Q: How does a small helical protein grip a patch of beta strands and loops where nonpolar side chains, charges and backbone polar groups lie side by side? The target here is a multi-ubiquitin domain-containing protein from Micrococcales, and the binder is a 69-residue minibinder.

Target sequence: MSAEASKKPDNPSTYEIVVNGQLKEVPAATVTYASVGAIAFPEHAGNGDITFVITYRKAHEPKEGSLTEGGTVEVKHRGTVFNVTFTRRS

Starting binder: DEDLYRKFKRRFRRRYREAIRAYRRNGSVAAAYEIINEFLENLSEEEWDIYVKYRDEFEAFWEEFEEEQ

A model of the two together, with the target as the first chain:
């Protein structure tokens, strides 16, 4: 087994989170509603007709909750999970 | 190491299939994602390292799910 594959990168700004069951890496601990939505559904990024519904667990205080427009979440270096869906205005 | 990898892969495949069944049963994408999120959030550090190391393989399961839609 190669231990070097498990070592932290030289740049500690890499955070390993889960978005809709998939591993994602972000460069900073603070993630925004818009950034998480764009990670989950890049095709809907910046689309004013889309509202994301975002919940999270295993973050820093607050440890869990909803991420709404204008809000942020402080993620852990690894293990913070996001559930993201969307609705359309119609 | 090898044994942990094979056990993790089997557990992941089982949860993935459970997520697909939940989606088909409930019509809820959120319910499916929750099953996998719950599995991943409870991983040990060693299991998380395996998930990160082999992420391309585990993403292939999601591609299969998306194709079935």
């Amino acid at each position: 087994m190669s231990a070097e594959a498990s070592k932290k990168p030289d740049n500690p700004s890499t955070y390993e989170i889960v978005v809709n069951g998939q591993l994602k890496e972000v460069p900073a601990a603070t993630v925004t509603y818009a950034s998480v939505g764009a990670i989950a559904f890049p095709e809907h990024a910046g689309n004013g007709d889309i509202t994301f519904v975002i919940t999270y667990r295993k973050a820093h205080e607050p440890k869990e909750g909803s991420l709404t427009e204008g809000g942020t979440v402080e993620v852990k270096h690894r293990g913070t999970v996001f559930n993201v869906t969307f609705t359309r205005r119609s | 190491d090898e044994d942990l990898y094979r056990k993790f892969k089997r557990r992941f495949r089982r949860r993935y299939r459970e997520a697909i069944r939940a989606y088909r049963r409930n019509g809820s994408v959120a319910a499916a994602y929750e099953i996998i999120n719950e599995f991943l959030e409870n991983l040990s550090e060693e299991e998380w390292d395996i998930y990160v190391k082999y992420r391309d393989e585990f993403e292939a399961f999601w591609e299969e799910f998306e194709e079935e839609q």

A: It has to cover nonpolar surface while finding partners for the polar groups it takes away from water. All structures and binding effects discussed here are predictions, not measurements. Each step makes substitutions in the baseline, the best binder so far, and they carry forward only if the step improves on it.

Q: What comes of E38D in helix 2, with W48F and Y51F in helix 3?

A: The step is predicted to impair binding. D38 gains a salt bridge to target R57, but both phenylalanines lack a hydrogen-bond donor on the ring. Position 48 loses its bond to target E16 while picking up contact with L23, and position 51 stops bonding to the target backbone at G21 and L23. The starting binder remains the baseline.

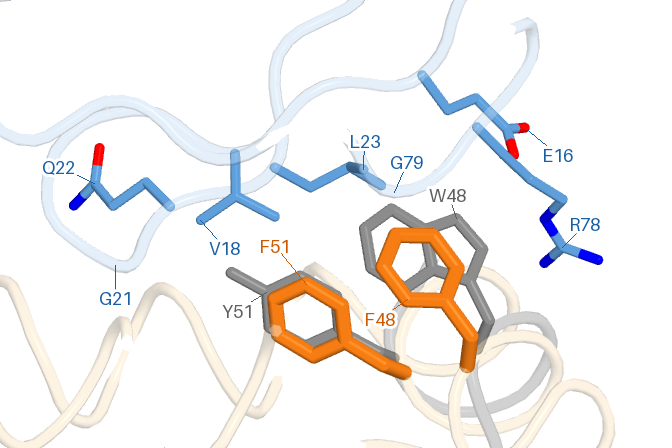
W48F and Y51F near target E16, G21 and L23, with old side chains gray, new ones orange and target residues blue. Here and below, any dashes link polar atoms that lie close in one sampled model; the text counts only contacts that most of the models share.

Q: And Y51F paired with A32L, in helix 2?

A: This pair is predicted to improve binding greatly, and it becomes the baseline. F51 still rests against target L23 without the tyrosine's hydrogen bonds, and binder Y33 gains contact with target T85. L32 has no lasting contact with the target, so any benefit from it may come through the binder's own fold. Neither substitution can be credited alone.

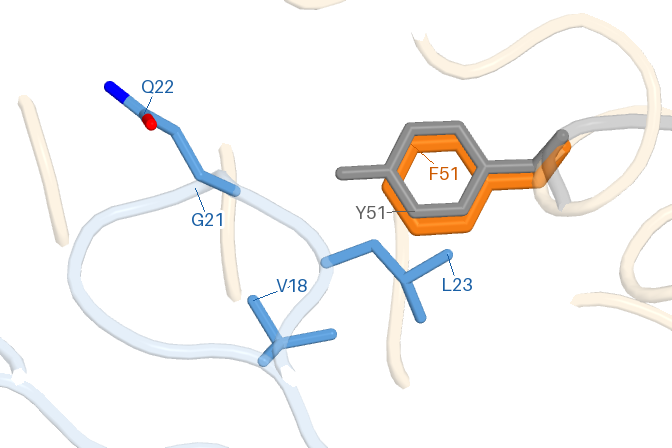
Y51F beside target V18, G21, Q22 and L23.

Q: What about Y33Q in helix 2, together with W48F?

A: That design is far less likely to bind, by the model. Q33 still meets target N20 but no longer covers T85, and F48 cannot bond to target E16. The backbone hydrogen bond from binder A30 to target N83 also goes, as does the salt bridge from binder E45 to target R78.

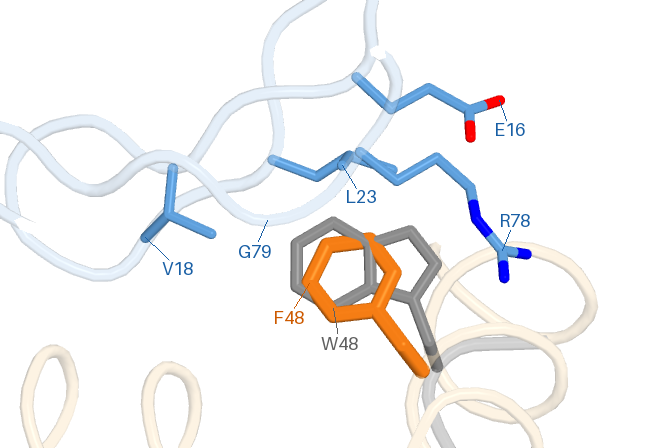
W48F among target E16, V18, L23, R78 and G79.

Q: Suppose W48F comes with E34W, in helix 2?

A: The combination is predicted to be very harmful. W34 lies against target R57, but a neutral ring cannot replace the glutamate's salt bridge. With the bond from position 48 to target E16 also missing, both sites trade polar pairing for nonpolar contact.

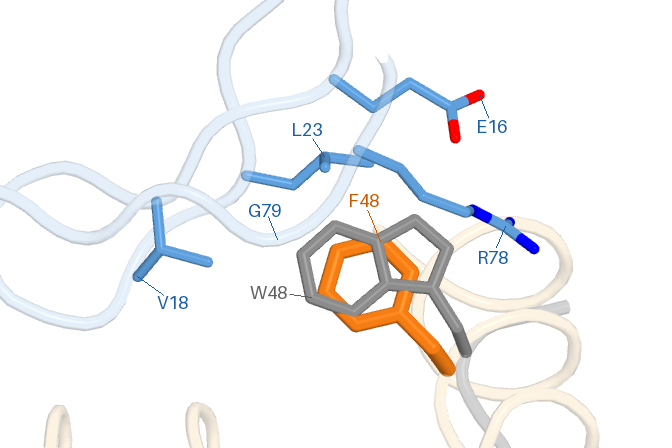
W48F with target V18, L23 and E16 nearby.

Q: How do A30P and N42R, toward opposite ends of helix 2, fare?

A: They are predicted to impair binding severely. P30 keeps the backbone bond to target N83 and touches T85, which binder Y33 now leaves. R42 gives up the asparagine's faint contact with target K58. These modest changes hardly explain so large a loss.

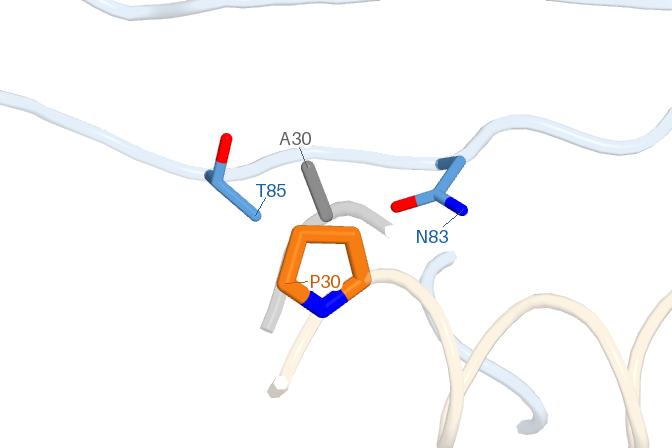
A30P next to target N83 and T85.

Q: What happens with A30S, E34R and W48F?

A: Binding is less likely, by the model. The serine hydroxyl adds a hydrogen bond to target N83, but reversing the charge at 34 removes the salt bridge to target R57. F48 again lacks the bond to target E16, and binder Y33 slips off target T85.

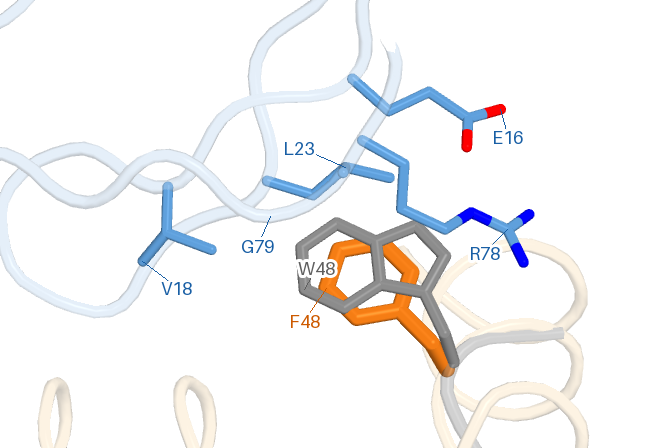
W48F and the surrounding target residues, including E16, R78 and G79.

Q: What if the rings at 33 and 51 are replaced, through Y33T and F51M?

A: This is predicted to be very harmful. The short threonine reaches target N20 but not T85, and methionine only grazes target L23. Binder A30 and N37 also lose their bonds to target N83 and F82, respectively, though N37 finds N83. Broad, rigid rings may seat the helices better than these replacements.

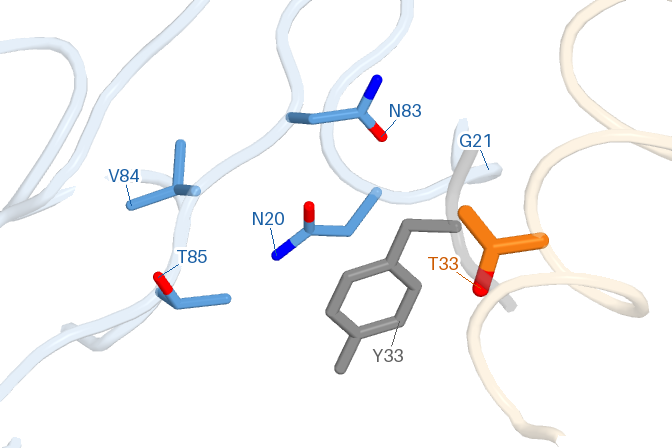
Y33T near target N20, N83 and T85.

Q: How about E34H with V52W, in helix 3?

A: By the model, the result is much less likely to bind. W52 spreads across target E16, L23 and E25, yet the salt bridge from binder R55 to target E25 disappears, perhaps through crowding. H34 also forfeits the bridge to target R57. Here a larger footprint comes with poorer charge pairing.

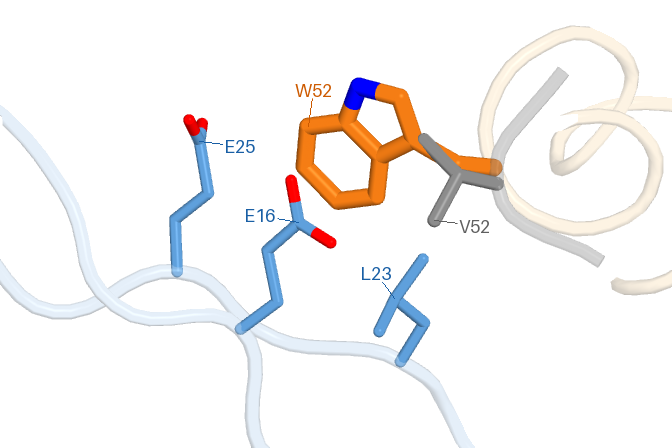
V52W against target E16, L23 and E25.

Q: What does F51Y do alongside E66R, in helix 4?

A: The step is predicted to impair binding sharply. Y51 sits on target L23 without recovering its original hydrogen bonds, so its hydroxyl may be a polar group with no partner. Position 66 only brushes target Q22 with either charge, and binder Y33 loses target T85. The contacts explain the size of the drop poorly.

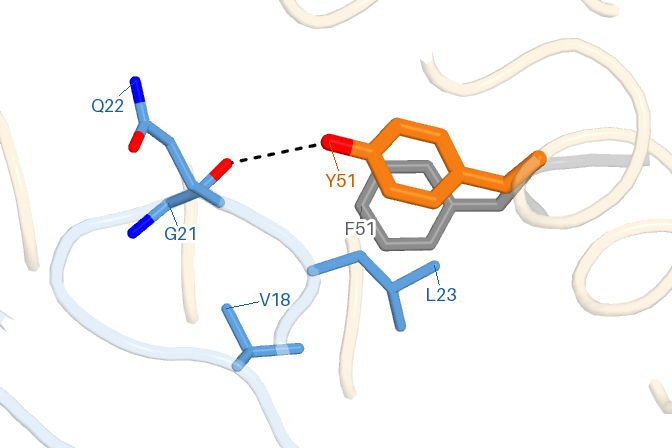
F51Y beside target G21, Q22 and L23.

Q: And N37W with E41L, both in helix 2?

A: They are predicted to be highly harmful. The small amide of N37 bonds to the target backbone at G21 and F82. Tryptophan abandons those bonds and lies over target T55, Y56, R57, V81 and N83. L41 keeps the glutamate's neighbors and adds a backbone bond to target K58, but offers that basic patch no opposite charge. Binder A30 and I36 lose contacts too, suggesting a displaced helix.

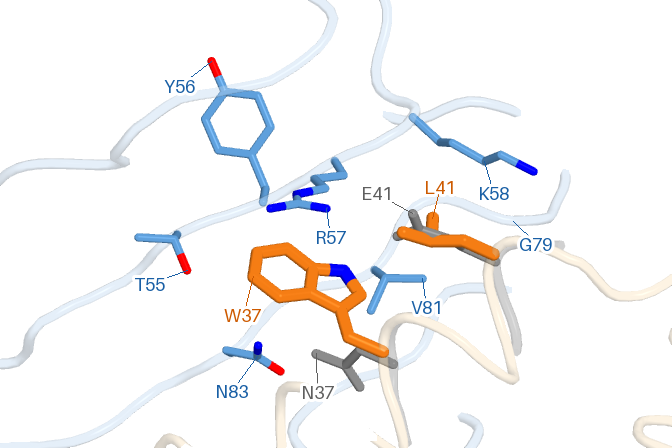
N37W and E41L near target T55, R57, K58, V81 and N83.

Q: What follows from E41A, W48F and F51Y together?

A: This binder is far less likely to bind, by the model, which finds no reliable placement for it. In the baseline, E41 lies against target R57, K58 and V81, and W48 bonds to target E16. Removing that chemistry could matter, but there are no trustworthy new contacts to compare.

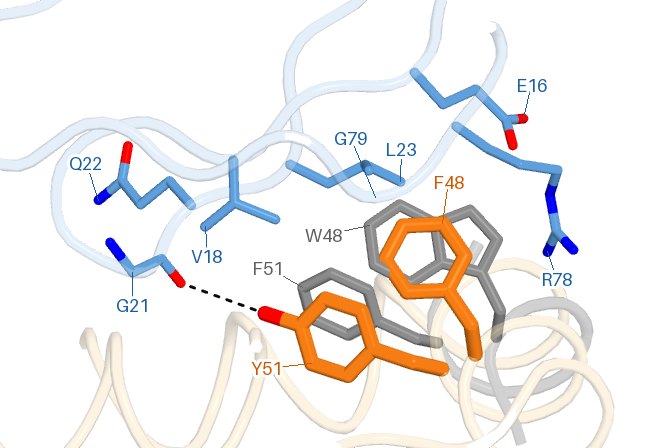
W48F and F51Y with target E16, V18, L23 and R78.

Q: What about A30R, E45K and W62F, spread over helices 2, 3 and 4?

A: The set is predicted to be harmful. R30 adds hydrogen bonds to target T55, T85 and the V53 backbone. However, K45 breaks the salt bridge to target R78 and puts like charges near each other, while F62 keeps target Q22 but loses the tryptophan's bond to the G21 backbone. The losses apparently outweigh the gains.

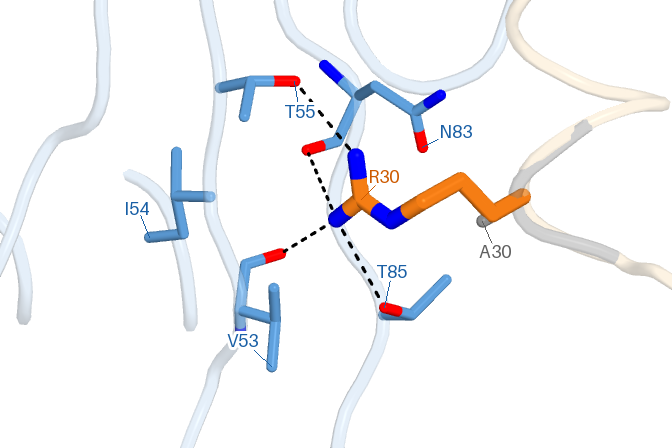
A30R near target V53, T55, N83 and T85.

Q: How does Y33Q fare with R55K, in helix 4?

A: It is predicted to impair binding greatly. As in the other replacements of Y33, contact with target T85 vanishes along with the bond from binder A30 to target N83. K55 still leans on target L23, but loses arginine's bond to that backbone and its salt bridge to target E25.

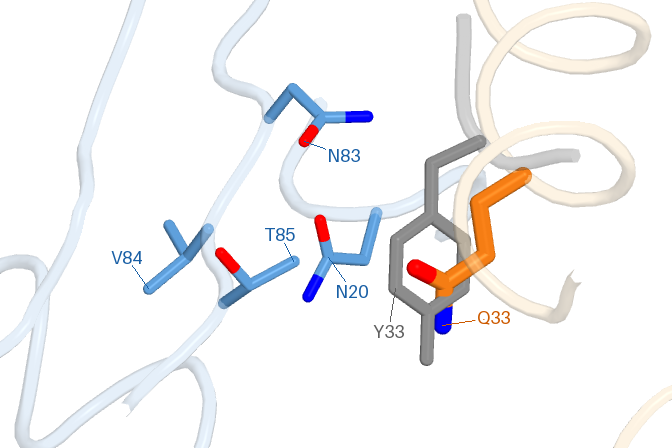
Y33Q beside target N20, N83, V84 and T85.

Q: And R55K with E34R and the loop substitution L43A?

A: This step is predicted to improve binding, so all three enter the baseline. The contacts do not readily explain it. R34 loses the bridge to target R57, K55 loses the bridge to target E25, and position 43 has no stable target contact before or after. Binder E66 does gain a hydrogen bond to target Q22. Since E34R and R55K each appear in rejected designs, L43A may help by adjusting the loop between helices, but no variant isolates it.

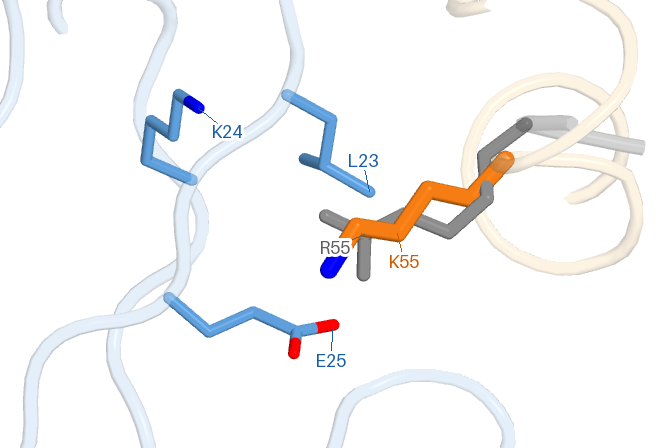
R55K alongside target L23, K24 and E25.

Q: From that baseline, what do N37I and E66L do?

A: They are predicted to be very harmful, and the binder's position becomes uncertain. Neither nonpolar side chain can make the hydrogen bonds it replaces, from N37 to the target backbone at G21 and F82, and from E66 to target Q22. That is a plausible cause.

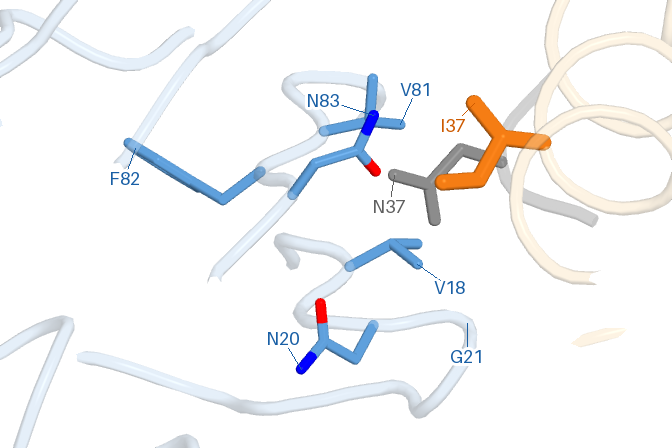
N37I near target G21, V81 and F82.

Q: What about N37M and E41Y, with E59T in helix 4?

A: Binding is much less likely, by the model, again with no dependable arrangement of the complex. Methionine lacks the amide of N37, and tyrosine lacks the charge that pairs E41 with target R57. E59 only skims target Q22 and L23, so the helix 2 changes are the likelier causes.

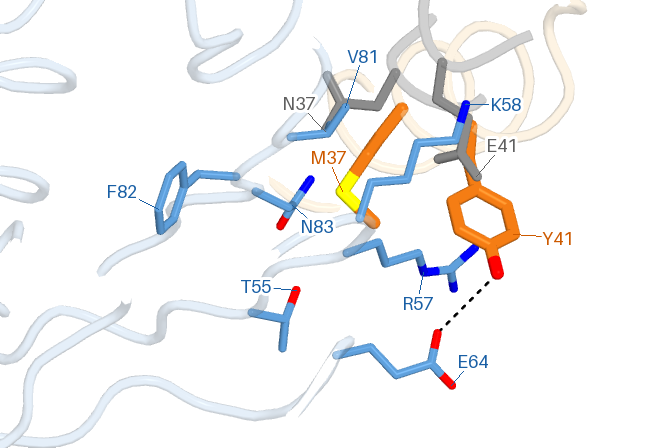
N37M and E41Y with target R57, K58, V81 and F82.

Q: Suppose N37 stays, and E41Y comes with E59Q?

A: That is predicted to impair binding heavily. Y41 stays against target R57 and K58 and gains a backbone bond to K58, but the salt bridge is gone. Q59 bonds to target Q22 while binder E66 ceases to, and binder W48 loses its bond to target E16.

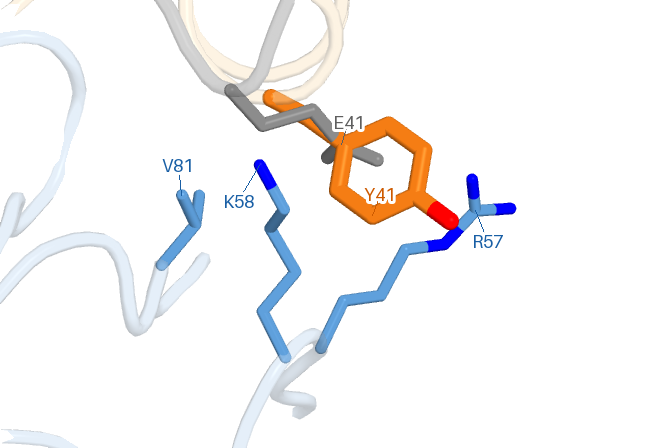
E41Y beside target R57, K58 and V81.

Q: What is the effect of V29F in helix 2, F51Y, and Y54F in a loop?

A: The three are predicted to be very harmful. F29 loses the valine's slight touch on target T85, position 54 still has no steady partner on the target, and Y51 again meets target L23 without a hydrogen bond. Binder V52 loses target E16, but other contacts form, so the cause is unclear.

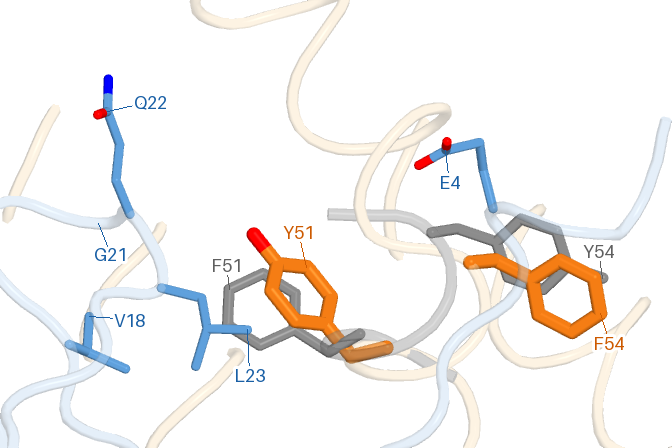
F51Y and Y54F with target V18, G21, Q22 and L23.

Q: And E45D with W48F, both in helix 3?

A: This design is far less likely to bind, by the model. D45 keeps the backbone bond to target R78 but loses the salt bridge, probably because aspartate is a carbon shorter. F48 gives up the bond to target E16, and binder E66 its bond to target Q22. Even conservative substitutions can remove the reach or donor a contact needs.

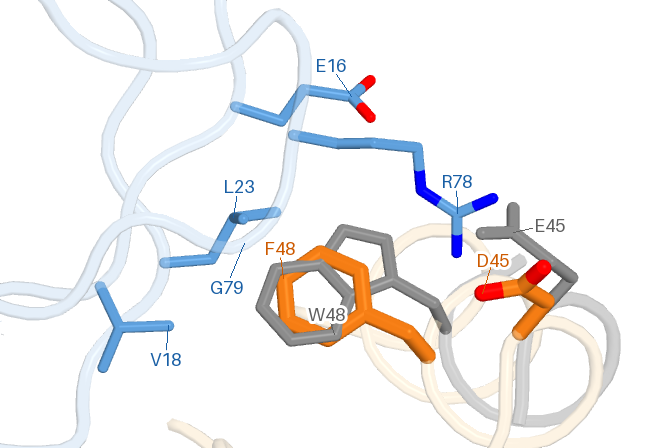
W48F and E45D near target E16, R78 and G79.

Q: Which design is best overall?

A: It is the one carrying A32L, E34R, L43A, Y51F and R55K. By the model, it is far more likely to bind than the starting binder, and its interface is predicted with confidence.

Final binder: DEDLYRKFKRRFRRRYREAIRAYRRNGSVAALYRIINEFLENASEEEWDIFVKYKDEFEAFWEEFEEEQ

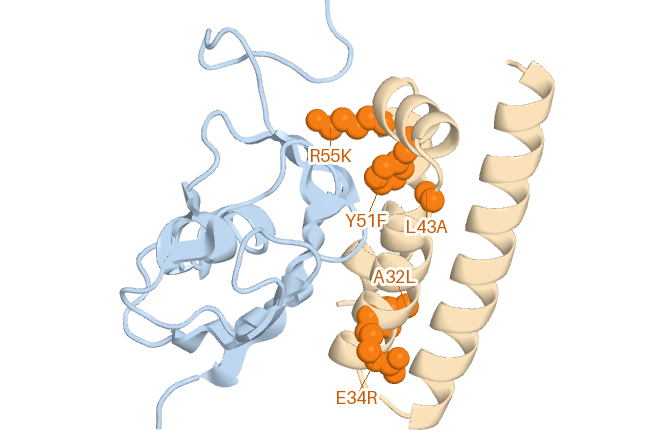
The final complex, with the target pale blue, the binder pale orange and side chains that differ from the start as orange spheres.

Q: What does this target want from a binder?

A: Because the substitutions come in groups, each preference is an inference. On binder helix 2, the predictions favor a small amide at 37 to bond with the target backbone at G21 and F82, an aromatic ring at 33 across target N20, N83 and T85, and glutamate at 41 facing target R57 and K58. Binder I36 and L40 cover target G21, while the backbone of binder A30 holds target N83.

On helix 3, they favor glutamate at 45, which joins binder D49 in pairing with target R78, and tryptophan at 48, which both covers target V18 and bonds to E16. Nonpolar F51 and V52 suit target L23. On helix 4, W62 and E66 meet target Q22, and the best design manages without salt bridges from binder positions 34 and 55.

The predictions disfavor designs with a hydrophobic residue at 37, no acid at 41, no ring at 33, phenylalanine at 48 or tyrosine restored at 51. They also argue against adding bulk at the expense of well-placed polar contacts.